# Tuning a minibinder against YdhR

The target is the putative bacterial monooxygenase YdhR.

Target sequence: MSTLKIWDLHMTYDGPITDEFLEGTRQLADSIAEEPGIIWKIWTVEDGTNHYGSTYLFRNRDYLETYKAMHLKRLEAIGITVTADHIFDIMEDVSAINNAPLAS

Starting binder: GAQAKLKEMEKIVKKAKKTKRKVEKVGKKIRAVGGNDKELMEELAALNLEVMRLVVKVAKLLMQIRAMPGVSEATKQRGHDIHREGLKAL

Every structure here is predicted, and every effect reflects a model's scoring of the interface rather than a measurement.

## 1. What does M41→S do?

M41, in the binder's second helix, rests against target D62, Y63 and T66. With serine there, the mutant ranks far worse than the start, which remains the current lead. The model can no longer place the binder reliably, probably because serine is too short and polar to cover that patch.

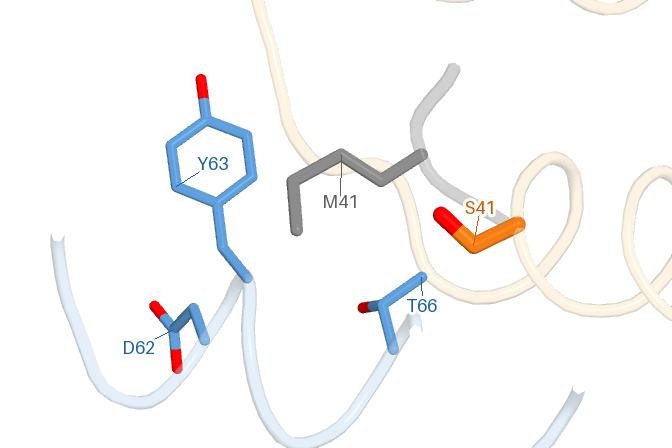
M41→S beside target D62, Y63 and T66, with the old side chain gray, the new one orange and target residues blue. Only one of the repeated predictions is pictured each time, with dashes for its possible hydrogen bonds; the text counts only contacts that most of the models share.

## 2. How does E42→L fare next door?

Binder E42 only grazes target T66. Predicted affinity falls sharply with leucine, and no dependable binding arrangement emerges. That faint original contact does not explain so large a loss.

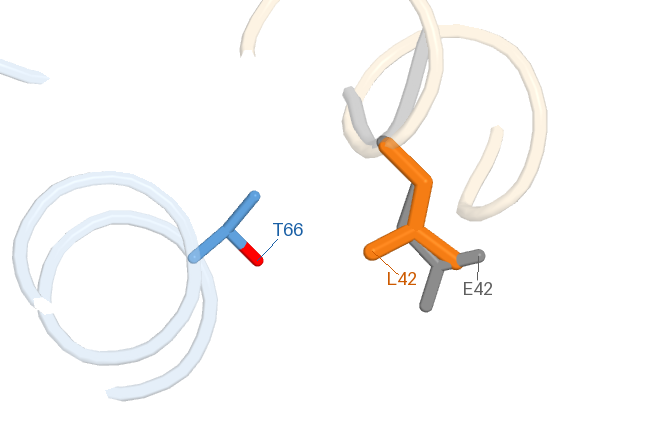
E42→L near target T66, with the mutant overlaid on the earlier pose.

## 3. What happens with L49→I?

L49, on binder helix 2, lies against target K73 and R74. Its isomer ranks far worse, leaving the binder's placement uncertain. Isoleucine branches closer to the backbone, so it may fit less well along the hydrocarbon stems of those two side chains.

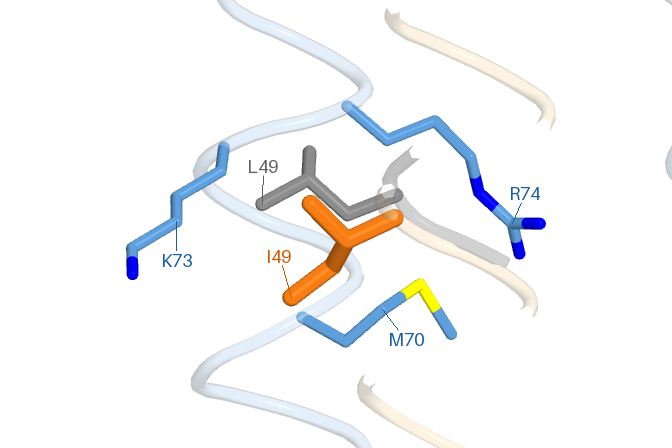
L49→I with target M70, K73 and R74.

## 4. How does M52→F compare?

A turn further along, binder M52 touches target L28, R74 and I78. Predicted affinity rises with phenylalanine, and this mutant becomes the current lead.

F52 keeps target R74 and I78 but gives up L28. Elsewhere, binder R66 gains a salt bridge to target E20, and binder L90 settles against target Q27 and L28. The rigid, nonpolar ring may seat the binder in a way that brings these other contacts within reach.

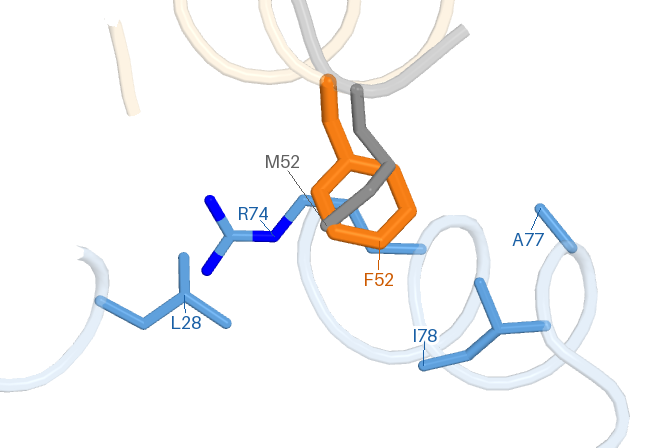
M52→F among target L28, R74, A77 and I78.

## 5. What comes of D37→N?

D37 sits in the loop between the binder's first two helices and makes no lasting contact with the target. The mutation is predicted to be harmless but brings no gain, so D37 stays. Asparagine finds no partner either, suggesting that this charge matters little to the interface.

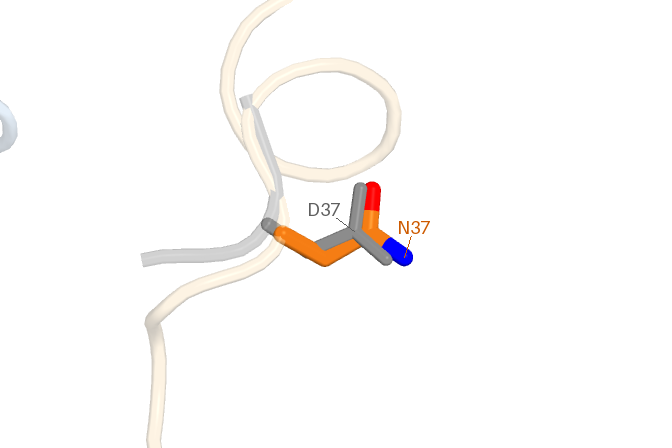
D37→N, with no target residue near enough to draw.

## 6. What does N36→Y do in the same loop?

In the current lead, binder N36 hydrogen-bonds to target N60. Tyrosine ranks better and is carried forward alongside F52.

Y36 lies against target D62 and Y63, hydrogen-bonds to T66 and makes a backbone hydrogen bond with Y63. Binder G35 also gains a backbone bond to target Y63, and binder M41 trades target D62 for P36. Binder I30 loses target Y63, while binder R31 loses its bond to the backbone of target E34. A ring offering both a broad surface and a hydroxyl plausibly outweighs those losses.

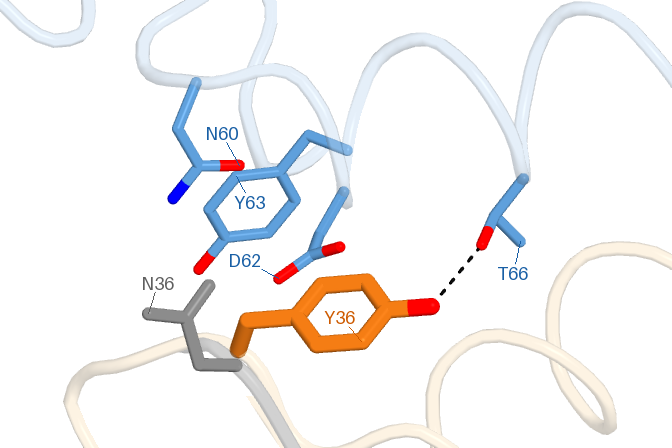
N36→Y with target N60, D62, Y63 and T66.

## 7. How does G27→L fare?

G27, in binder helix 1, has no consistent target partner. Predicted affinity is essentially unchanged with leucine, and the current lead stands. L27 reaches target P36, and binder R31 forms a salt bridge with target E34, so added contacts do not guarantee a better ranking.

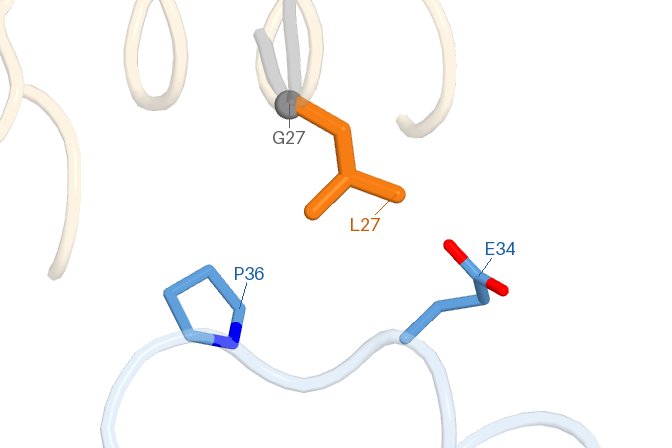
G27→L near target E34 and P36.

## 8. What do G35→W, N48→V and L90→N do together?

The binder's loop residue G35 bonds through its backbone to target Y63, N48 on helix 2 touches target M70, and the terminal L90 touches target Q27. The combination ranks far worse.

The binder adopts a different pose, with W35 against target F21, G24 and T25, V48 against target M70 and K73, and N90 making a backbone hydrogen bond with target K73. Tryptophan may not fit where glycine sat, but no single mutation can be blamed.

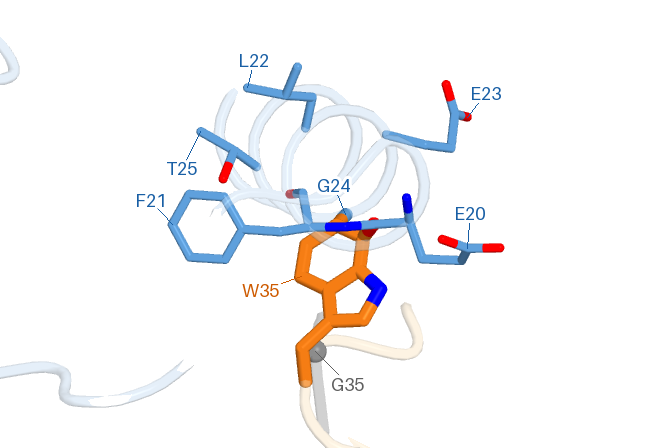
G35→W near target F21, G24 and T25, with the old binder overlaid on the new pose.

## 9. What about L90→E?

The binder's last residue, L90, leans on target Q27. Predicted affinity decreases when it becomes glutamate. E90 has no stable partner, and binder L49 loses touch with target R74. A charged side chain probably prefers water to the surface that leucine covered.

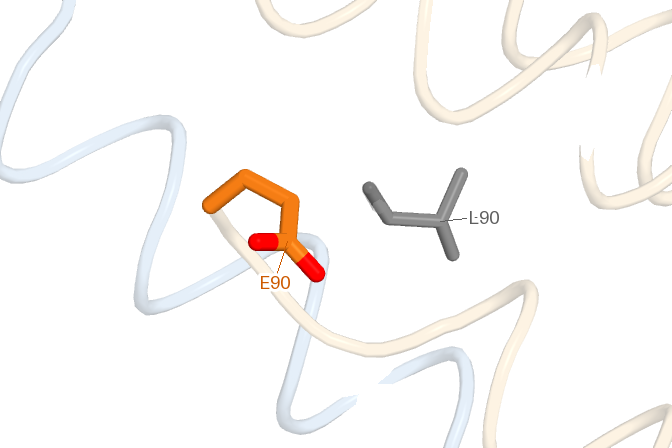
L90→E, with the old binder overlaid on the new pose and no target residue near enough to draw.

## 10. How does A45→D compare?

A45, on binder helix 2, sits against target M70. Aspartate is predicted to be very harmful. D45 still touches target M70 and forms a salt bridge with R74, but the binder's pose changes. The likely inference is that the original arrangement needs something small and nonpolar here, and a new ion pair cannot make up for disturbing it.

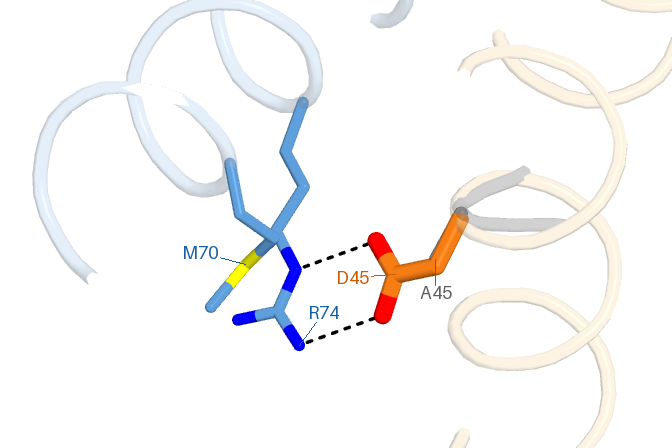
A45→D with target M70 and R74, the old binder overlaid on the new pose.

## 11. What comes of F52→Y, R66→M and L87→E?

On binder helix 2, F52 contacts target R74 and I78, and R66 pairs with target E20. On helix 3, L87 lies against target E20 and E23. Predicted affinity falls steeply for this mutant.

Y52 keeps both of the ring's partners, but M66 loses the salt bridge and E87 retains only target E23. Removing a positive charge and adding a negative one beside two target glutamates is a plausible cause, though the tyrosine hydroxyl may also contribute.

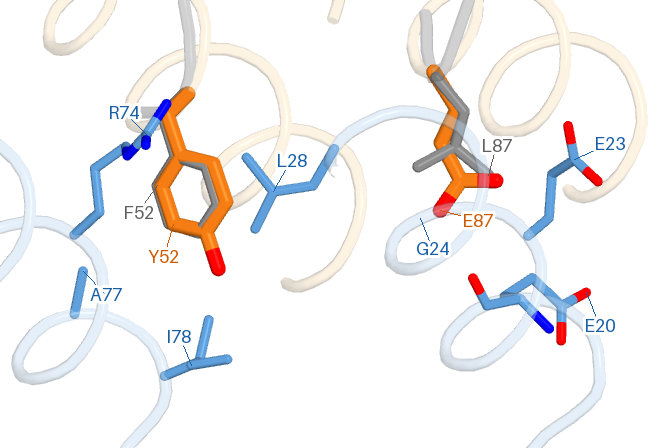
L87→E and F52→Y with target E20, E23, R74 and I78.

## 12. How do Y36→N, L44→V and L49→Y fare?

Binder Y36 engages target D62, Y63 and T66 from the loop. On helix 2, L44 touches target P36, and L49 touches target K73 and R74. This mutant ranks far below the current lead.

N36 only brushes target N60 and D62, and V44 hardly reaches target E35, while Y49 spreads over target M70, K73 and R74. Binder I30 and M41 return to their starting partners, and G35 loses its bond to target Y63. Undoing the helpful Y36 probably costs something, but the three effects cannot be separated.

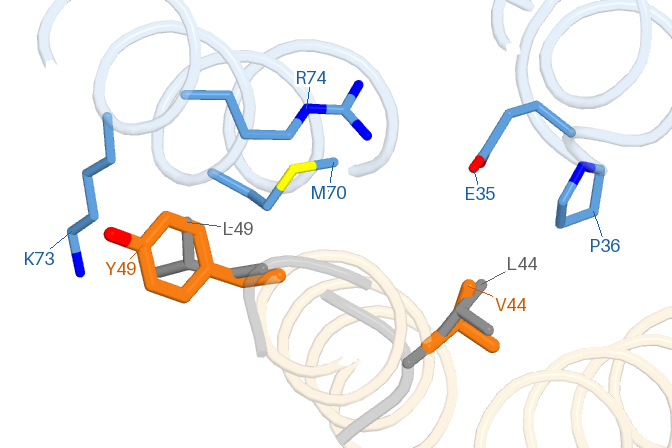
L49→Y and L44→V with target E35, P36, M70, K73 and R74.

## 13. What happens with E42→V, F52→D and L90→N?

Binder E42 skims target T66, F52 rests on target R74 and I78, and L90 meets target Q27. Together the mutations are predicted to be very harmful, and the model finds no convincing placement. Aspartate beside the nonpolar target I78 is one suspect, although other substitutions at binder positions 42 and 90 have already hurt on their own.

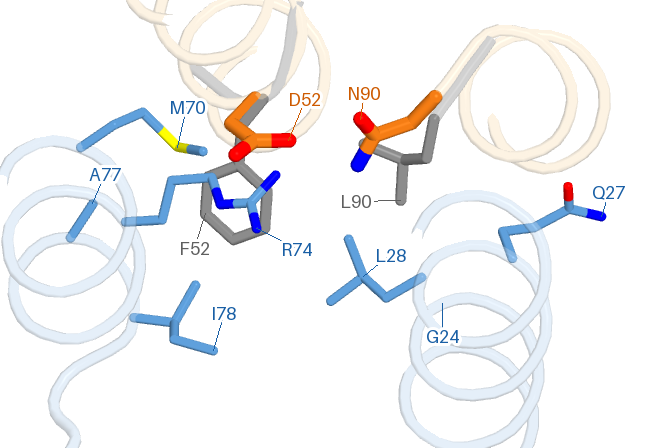
F52→D and L90→N near target Q27, R74 and I78, overlaid on the earlier pose.

## 14. What do Y36→L, F52→E and R53→K do?

Binder Y36 contacts target D62, Y63 and T66, F52 contacts target R74 and I78, and its helix neighbor R53 just reaches target K73. Predicted affinity decreases greatly, with no trustworthy pose to inspect. Losing both aromatic rings seems a likelier cause than the conservative change at 53, though none is tested alone.

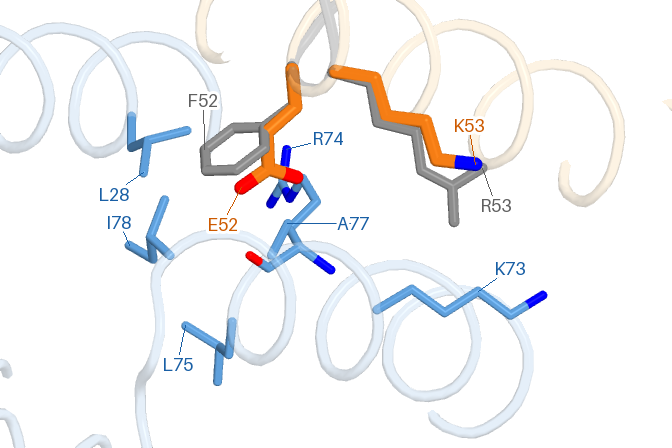
F52→E and R53→K near target K73, R74 and I78, overlaid on the earlier pose.

## 15. How does F52→R fare by itself?

Here only binder F52, against target R74 and I78, is replaced. The mutant ranks far worse and cannot be placed with confidence. Arginine would bring a positive charge next to target R74 and a polar group next to I78, which suggests that the site prefers an uncharged, hydrophobic partner.

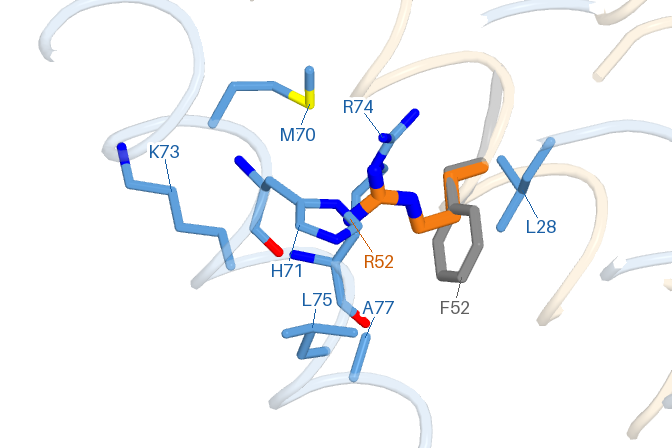
F52→R near target L28, M70 and R74, overlaid on the earlier pose.

## 16. What does K88→Y do?

K88, on binder helix 3, makes only glancing contact with target Q27. The ranking stays about level with tyrosine, so K88 is retained. Y88 lies against target E23, and binder R84 gains a salt bridge to that same residue. These contacts may be too exposed to water to add much.

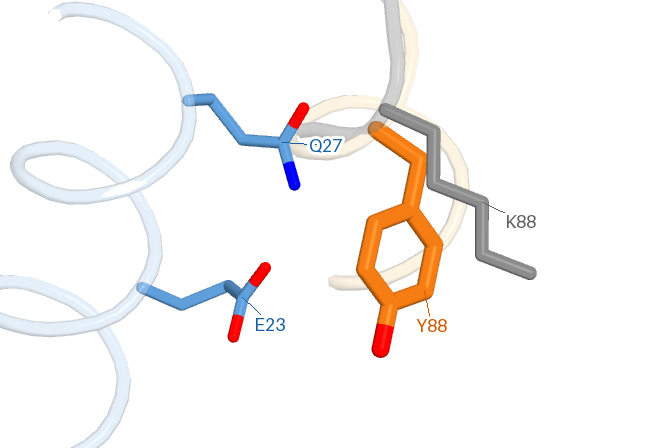
K88→Y with target E23 and Q27.

## 17. What comes of G27→L, N48→K and R84→M?

Binder G27 on helix 1 and R84 on helix 3 lack regular target partners, while N48 on helix 2 touches target M70. Predicted affinity increases, and all three mutations enter the current lead.

L27 meets target P36, K48 keeps target M70 while adding a salt bridge to E35, and M84 lies along target E20 and E23. Lysine seems well suited, with a hydrocarbon stem for methionine and a charged tip for glutamate. Since G27→L alone was neutral, the gain probably involves K48, M84 or the combination.

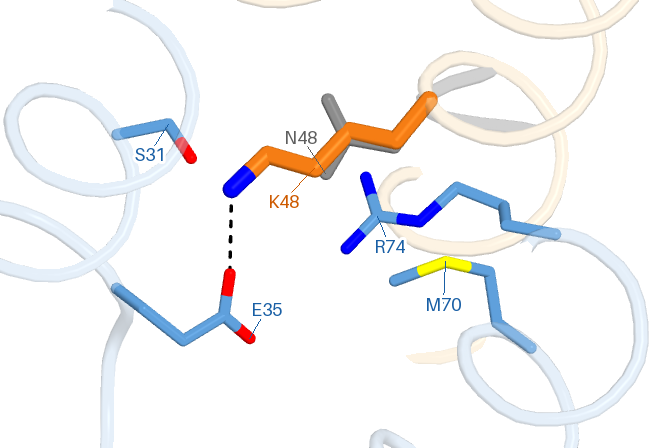
N48→K with target S31, E35, M70 and R74.

## What does YdhR want from a binder?

The best design is mutant 17, which ranks far better than the start and carries G27→L, N36→Y, N48→K, M52→F and R84→M.

Final binder: GAQAKLKEMEKIVKKAKKTKRKVEKVLKKIRAVGGYDKELMEELAALKLEVFRLVVKVAKLLMQIRAMPGVSEATKQRGHDIHMEGLKAL

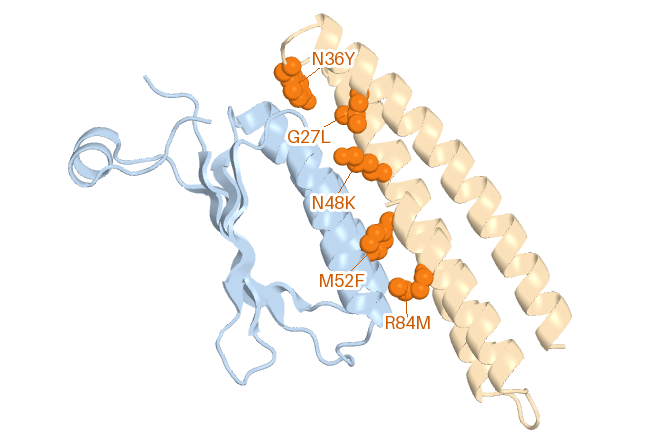
The final complex, with the target pale blue, the binder pale orange and side chains that differ from the start as orange spheres.

The predictions favor a closely fitted, largely nonpolar face on binder helix 2. That means a long hydrophobic M41 against target P36 and Y63, a small A45 against target M70, leucine at 49 along target K73 and R74, and phenylalanine at 52 against target R74 and I78. In the preceding loop they favor tyrosine at 36, engaging target D62, Y63 and T66, with binder G35 adding a backbone hydrogen bond.

Around that center, the favored design answers target E35 and E20 with positive charges at binder positions 48 and 66. It also lays nonpolar M84 and L87 along target E20 and E23. Those four positions were changed only in combinations, so their roles are less certain. At the binder's end, leucine beside target Q27 is preferred to glutamate.

The predictions argue against charge at binder positions 45 and 52, serine at 41 and isoleucine at 49. They also favor keeping E42, despite its slight contact. Extra contacts from position 27 or 88 alone leave predicted affinity about where it was, so preserving the central fit comes first.